Client: The target is an HK97 gp10 family phage protein from Bacteroidales.

Target sequence: MAQNFYTKWQDAILADAGDYVSKEYRSFQTALVREISKYAAAVGAKVASNSKGHYDTSCFIERNGKFVYISHSSGLSRMGSGVRIELDSFLIRTAQNGKDYRGGCNQYCDIANLQSMIDGLLGK

Starting minibinder: SNFNLRLRGGSPEDIENDIKDILEEMDVMVKTGDLTEEQGEEAREQFIAEVESAPEAGLEAILQRFQAILEKYA

The predicted pose of the binder on its target:
């Protein structure tokens, strides 16, 4: 039975998102960027840049001059509300360049589908 | 100025995606410098509180309150 990428990090995400000095949360963000980089490399792409905020970990993926934006919002795992947002959810969309935070149309996928979404949005 | 957000409403999944889009916009505003990290935290907490406290309010009303929150920092 395979371990979910988030199993190791779930406590840090739920308790420490927004904590500027949390070593555990920042380690999660680093691990997430590395995992996304693996998925990008598998389809001949690379992480062009990344950003690690209090609640957000994002990457621009580049292949052949085409860009994809990926974002994971840790605040989406809110507990105890009438709105429960799944932790395993990525925003993904096309982008015009490595700084285009508002391009494209938002799509959402889980980590299991992230690599194929990257490949599909980058096109040929 | 941030009216490119389009609420879907309806199904639980559509409402969840609308909420995700609003939270992403706040994160983008911090990344672009339109909000400080502290302002982004305040805005997220206020928005989550609005969603939790008004389950019967339409998402359009919640979006209007979100826009009012952001105007505080403009």

Consultant: Every structure and outcome here is a computed prediction, not a laboratory measurement.

Client: Binder K20, in helix 1, rests against target I85 and Y108 and hydrogen-bonds to S89. Binder E41, in helix 2, lies on target Y55. Determine whether predicted binding rises after K20E and E41R.

Consultant: No, it falls, and the starting design remains the incumbent. The mutant cannot be placed reliably on the target, so either charge reversal could be responsible.

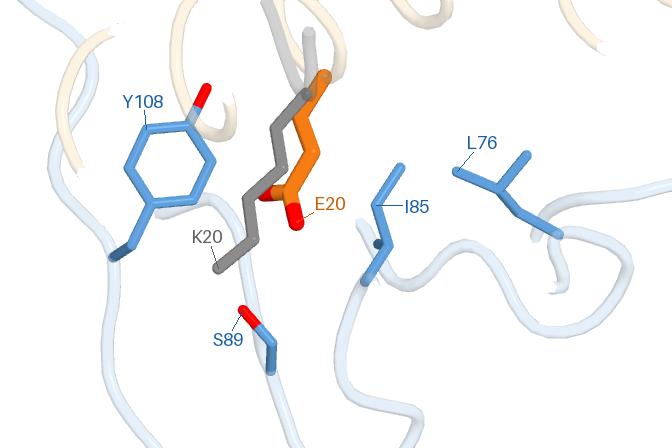
K20E near target I85, S89 and Y108, with the old side chain gray, the new one orange and target residues blue. Only one of the repeated predictions is pictured each time, with dashes for its possible hydrogen bonds; the description keeps to bonds found in a majority of the models.

Client: Binder I48, in helix 2, has no consistent target contact. Does I48R do anything to binding at all?

Consultant: Yes, it weakens predicted binding and leaves the docking uncertain. Lost contacts don't explain this, though a charge at a hydrophobic position might disturb the binder's own packing.

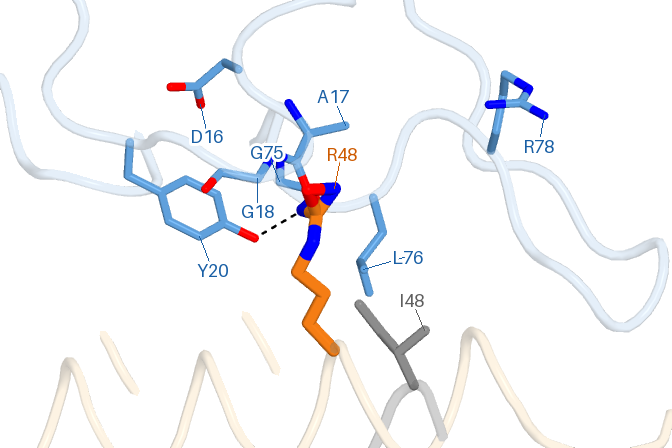
I48R with target Y20, G75, L76 and R78.

Client: Binder D21 hydrogen-bonds to target N106 and Y108, binder E24 to target Y69 and S71, and binder E37 to target H54. What is the expected affinity change for D21I, E24Y and E37Y together?

Consultant: A large decrease, with no dependable binding arrangement. Replacing these carboxylates probably dismantles a polar network, but the damage can't be assigned to one mutation.

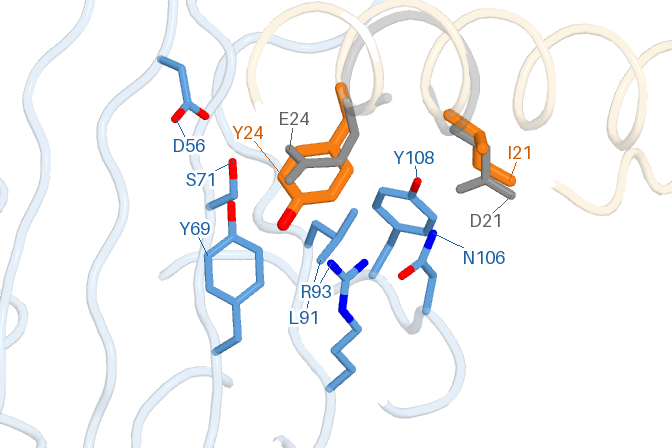
E24Y and D21I laid onto the earlier design's pose, with target Y69, S71, N106 and Y108.

Client: Binder D27, in helix 1, sits against the similarly charged target D56, and binder E41 against target Y55. Say we engineer in D27L and E41R. Gain, loss, or no real change?

Consultant: No real change is predicted, so the incumbent stays. L27 meets target Y55 and D56, and R41 still lies on Y55. Any relief from repulsion may be offset elsewhere, as binder K20 and E24 lose packing against target I85 and Y69, respectively.

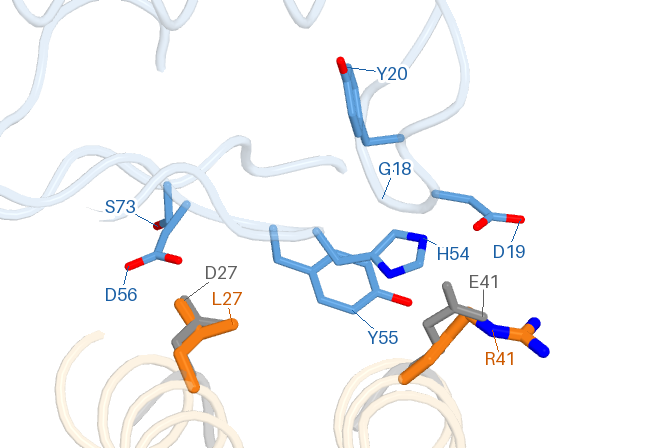
E41R and D27L with target H54, Y55, D56 and S73.

Client: Take the same binder residues, D27 by target D56 and E41 by target Y55. Explain what D27N with E41G does to binding.

Consultant: The pair enhances predicted binding, and this mutant becomes the incumbent. N27 stays against target D56 and adds a hydrogen bond to S73, while G41 only grazes Y55. The neutral amide plausibly removes repulsion while supplying a polar partner, although its effect isn't separated from the glycine's.

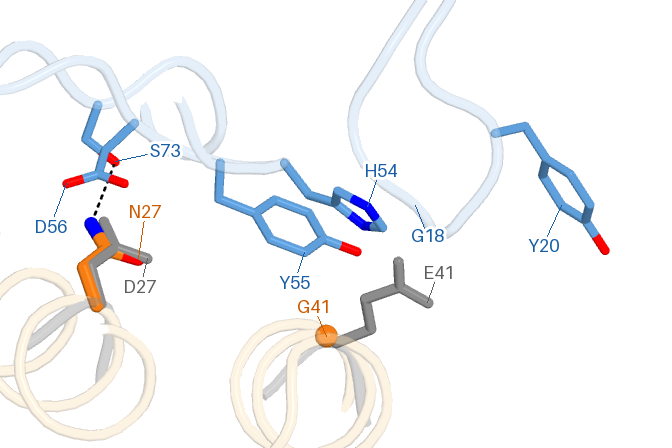
D27N and E41G with target Y55, D56 and S73.

Client: Binder E24 bonds to target Y69 and S71, binder M29 skims target R102, and binder V51 now has no stable contact. What do E24L, M29W and V51M do to affinity?

Consultant: They lower predicted affinity sharply. L24 nestles against target L91 and Y108, while W29 and M51 hardly engage. Leucine cannot replace glutamate's hydrogen bonds, a likely cost, and binder E25 also switches its salt bridge from target R102 to R93.

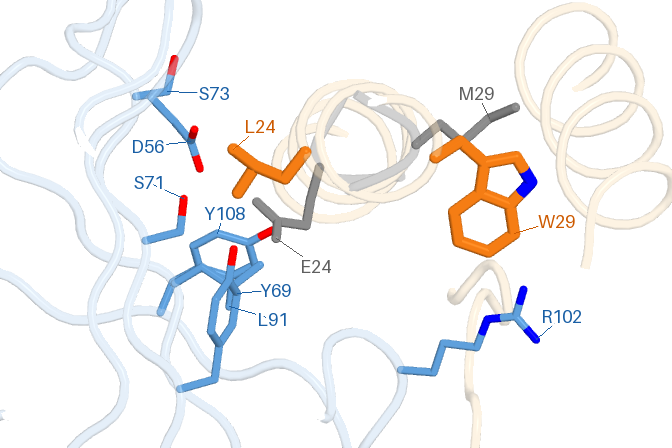
E24L and M29W with target Y69, S71, L91 and R102.

Client: Binder E52, in helix 2, contacts target M79 and hydrogen-bonds to the backbone of G80. Determine whether binding rises after E52V.

Consultant: No, predicted binding stays flat, and E52 is kept. Valine only brushes target G82 and V83, which suggests that the glutamate's contacts add little here.

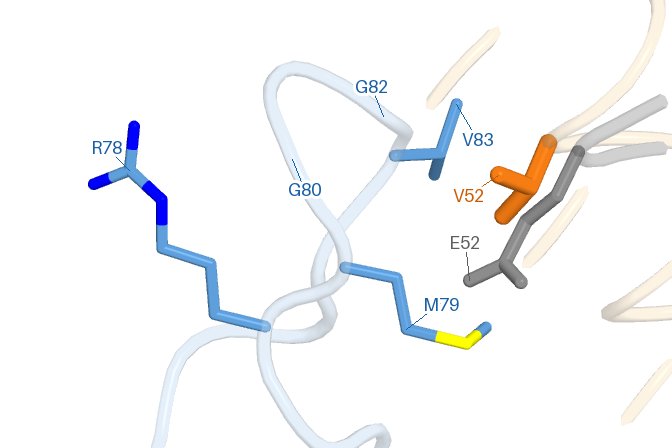
E52V with target M79, G80, G82 and V83.

Client: Binder K20 now touches target L76, I85, S89 and Y108 and forms a salt bridge with E86. Binder P12 has no regular partner, and G41 grazes target Y55. Do P12E, K20E and G41R do anything to binding?

Consultant: Yes, they weaken it greatly in the prediction. E20 still meets target I85 and Y108 but loses the links to L76, E86 and S89, while E12 and R41 offer little or no contact. An acid may be unwelcome near target E86, though K20E isn't isolated.

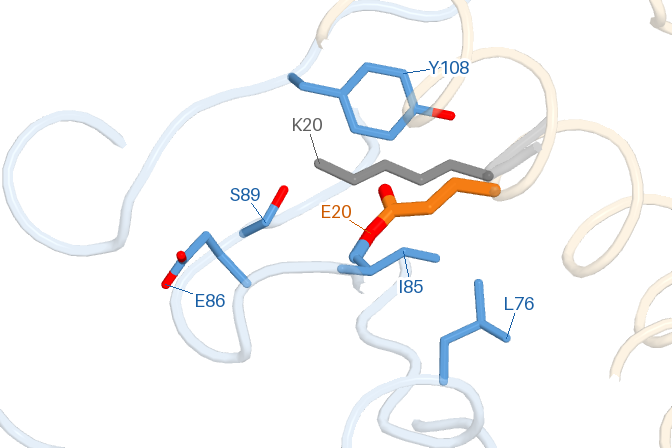
K20E with target I85, E86, S89 and Y108.

Client: Binder G41 scarcely reaches target Y55. What is the expected affinity change for the G41D mutant?

Consultant: An increase, making it the incumbent. D41 leans on target H54 and hydrogen-bonds to it, so a short carboxylate seems well matched to that histidine. Binder E37 also bonds to H54, binder K31 regains a bond to target S58, and binder D34 gains a salt bridge with target R102.

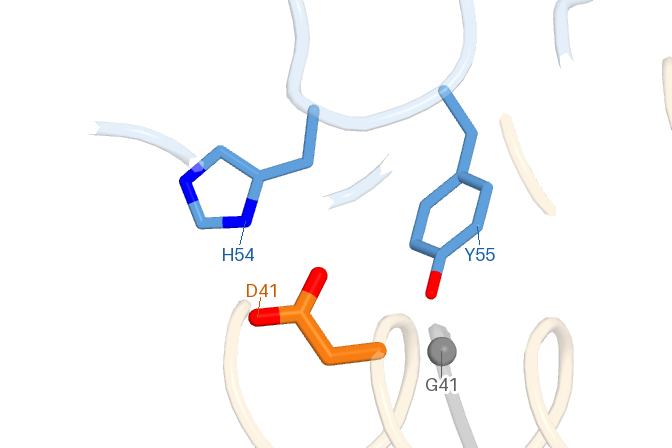
G41D with target H54 and Y55.

Client: Binder L59, in helix 3, lies against target S81 and V83. Say we introduce L59N. Gain, loss, or no real change?

Consultant: A predicted loss. N59 makes no lasting contact, and the bond from binder N27 to target S73 disappears. Leucine's hydrophobic packing may help seat the wider interface.

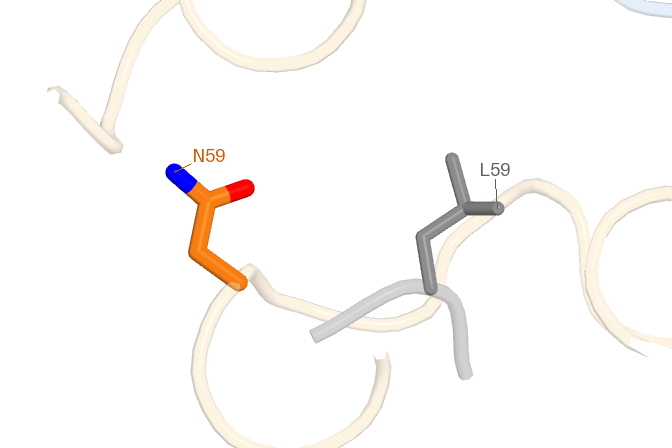
L59N, with the old binder laid onto the new pose and no target residue near enough to draw.

Client: Binder N17 touches target Y108, binder loop residue D34 pairs with target R102, and binder L63 has no steady partner on the target. Explain what N17S, D34E and L63A do to binding.

Consultant: They severely impair predicted binding. S17 hardly reaches target Y108, though E34 keeps the salt bridge. The smaller residues may cost packing both at the interface and within the binder, but their shares are unresolved.

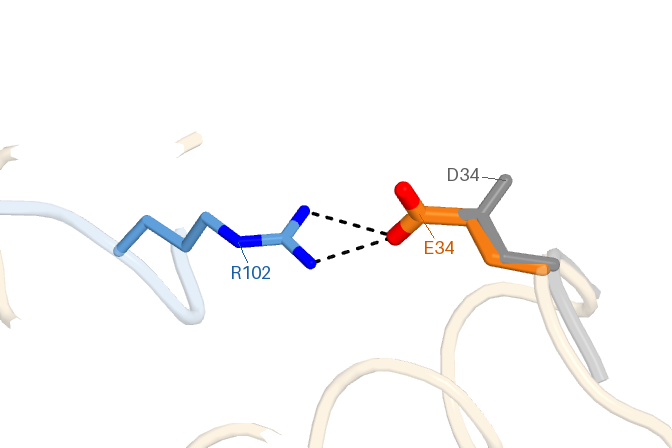
D34E with target R102.

Client: Binder T32, in helix 1, is in faint contact with target Y101 and R102. What does T32L do to affinity?

Consultant: It lowers predicted affinity. Leucine is just as marginal there, and hydrogen bonds from binder N27 to target S73 and binder E52 to target G80 vanish. A subtle reseating may be responsible, since the local contacts offer no explanation.

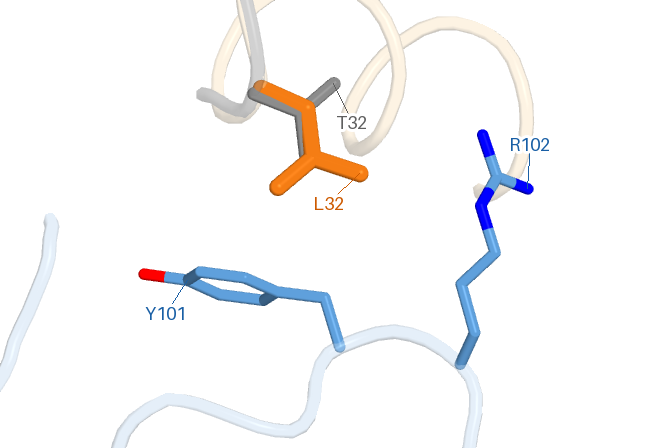
T32L with target Y101 and R102.

Client: Binder N17 and K20 both touch target Y108. Binder K31 forms a salt bridge with target D56, bonds to S58 and Y69, and lies along Y101. Determine whether binding rises after N17I, K20N and K31Y.

Consultant: No, predicted binding falls steeply, and no convincing complex emerges. Tyrosine cannot reproduce lysine's charge pairing, which may matter, but all three mutations alter helix 1 contacts.

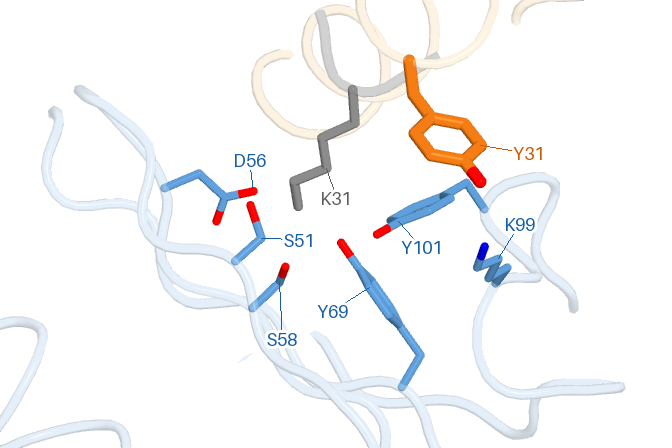
K31Y with target D56, S58, Y69 and Y101.

Client: Binder E37, in helix 2, presses against target H54 and hydrogen-bonds to it. Does E37L do anything to binding at all?

Consultant: Yes, it weakens modelled binding. L37 finds no stable contact, and binder D41 stops packing against target H54 too. That histidine apparently prefers polar partners.

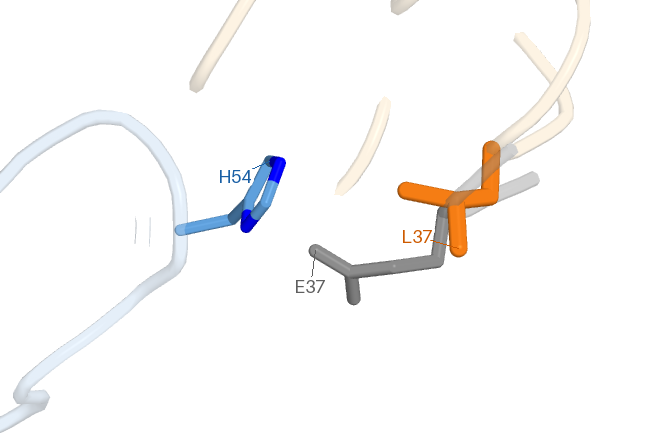
E37L with target H54.

Client: Binder K20 contacts target I85, S89 and Y108, while binder N27 touches target D56 and bonds to S73. What affinity change is expected for K20E with N27T?

Consultant: A large decrease. E20 retains target S89 and Y108 but loses I85, and T27 retains D56 but loses the S73 bond. Both the charge reversal and threonine's shorter reach could contribute.

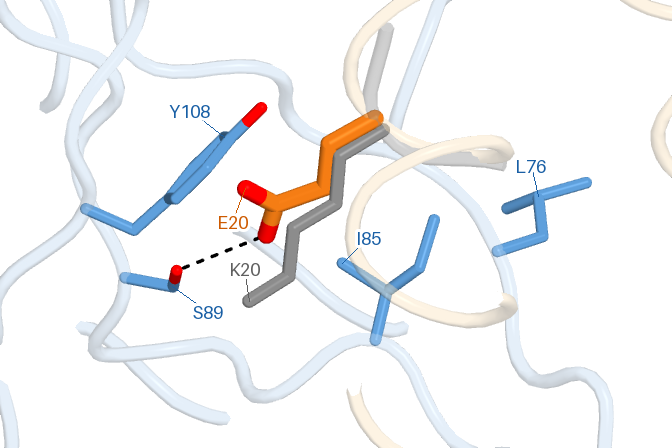
K20E with target L76, I85, S89 and Y108.

Client: Binder K20 has those same partners, binder N2 skims target R102 from a loop, and binder D41 bonds to target H54. Say we make N2F, K20P and D41R. Gain, loss, or no real change?

Consultant: A large predicted loss, with the binder shifting position. P20 keeps only target Y108, R41 merely brushes target D19 and Y55, and F2 has no settled contact. Proline may distort helix 1, compounding the loss of aspartate's bond to H54.

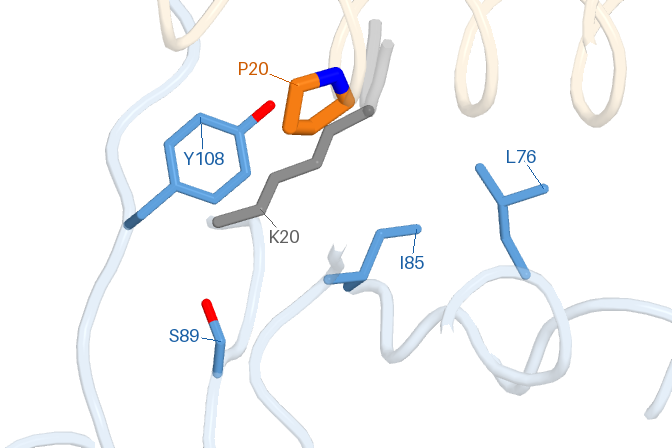
K20P with target I85, S89 and Y108.

Client: Binder R6, in a loop, and Q67, in helix 3, make no consistent target contact, while T32 grazes target Y101 and R102. Explain what R6K, T32L and Q67A do to binding.

Consultant: They enhance predicted binding, and all three enter the incumbent. L32 now packs against target R102, while K6 and A67 still lack steady contacts. Since T32L alone is unfavorable, one or both companions probably help indirectly, in a way the contacts don't reveal.

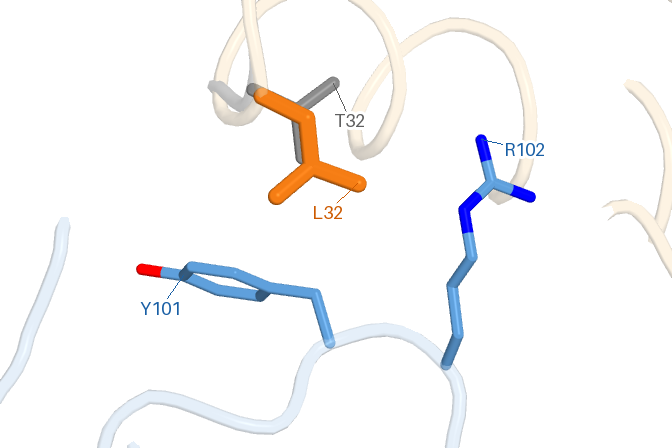
T32L with target Y101 and R102.

Client: Binder D34 forms a salt bridge from its loop to target R102. What does D34E alone do to affinity?

Consultant: It lowers computed affinity. The salt bridge survives, so the contacts don't account for the drop. Perhaps the longer, more flexible side chain costs more to hold in place.

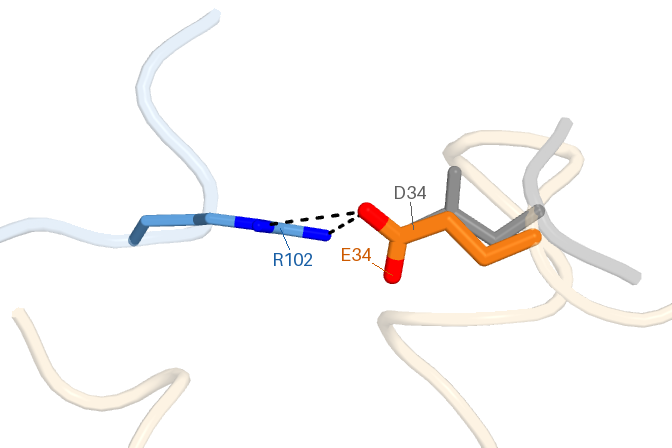
D34E with target R102.

Client: Binder N27 sits against target D56 and hydrogen-bonds to S73. Determine whether binding rises after N27V.

Consultant: No, it is predicted to fall. Valine still touches target D56, but its side chain cannot bond to S73. This suggests that the amide offers more than just the absence of a negative charge.

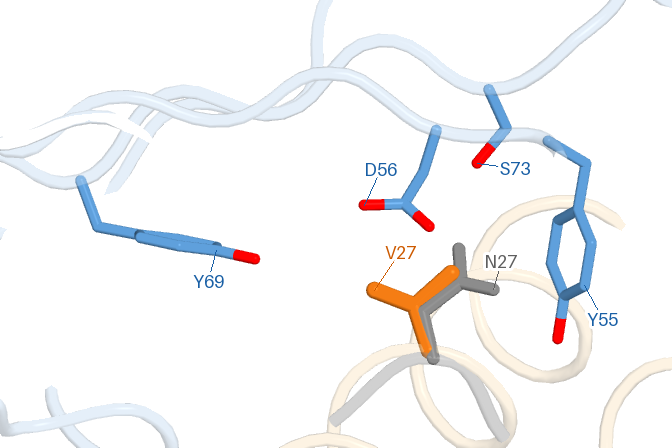
N27V with target Y55, D56, Y69 and S73.

Client: Which design comes out best overall?

Consultant: The one carrying R6K, D27N, T32L, E41D and Q67A, with position 41 reached by way of glycine. It is predicted to bind far better than the start, with a confidently modelled interface.

Its sequence: SNFNLKLRGGSPEDIENDIKDILEEMNVMVKLGDLTEEQGDEAREQFIAEVESAPEAGLEAILQRFAAILEKYA

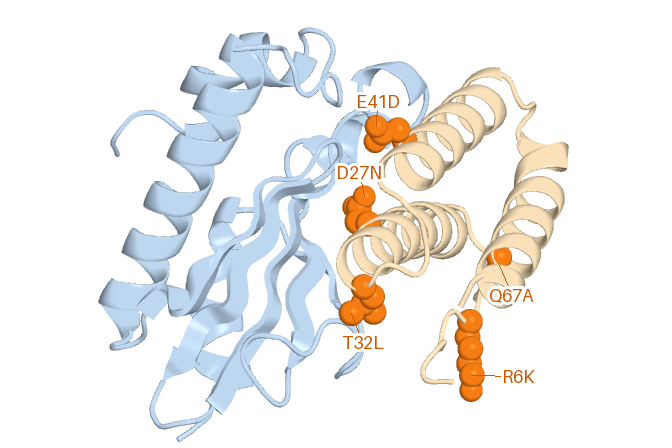
The whole final complex, with the target pale blue, the binder pale orange and side chains that differ from the start as orange spheres.

Client: What does this target want from a binder?

Consultant: The predictions favor a largely polar face on helix 1. Binder K20 and D21 engage the target around S89, N106 and Y108, binder E24 reaches target Y69, S71 and R93, and binder K31 pairs with target D56. Keeping those charges looks prudent, though the evidence comes from combined mutations. At binder position 27, the preference is a neutral amide that can bond to target S73.

On helix 2, they favor E37 and the short acid D41 facing target H54, while hydrophobic binder F47, I48 and V51 gather around target M79. Elsewhere in the binder, aspartate beats glutamate at 34, leucine beats asparagine at 59, and L32 is favored only alongside K6 and A67.

The predictions argue against an acid or proline at binder position 20, arginine at 48, and trading hydrogen-bonding side chains for hydrophobic ones where the target presents hydroxyl groups or histidine.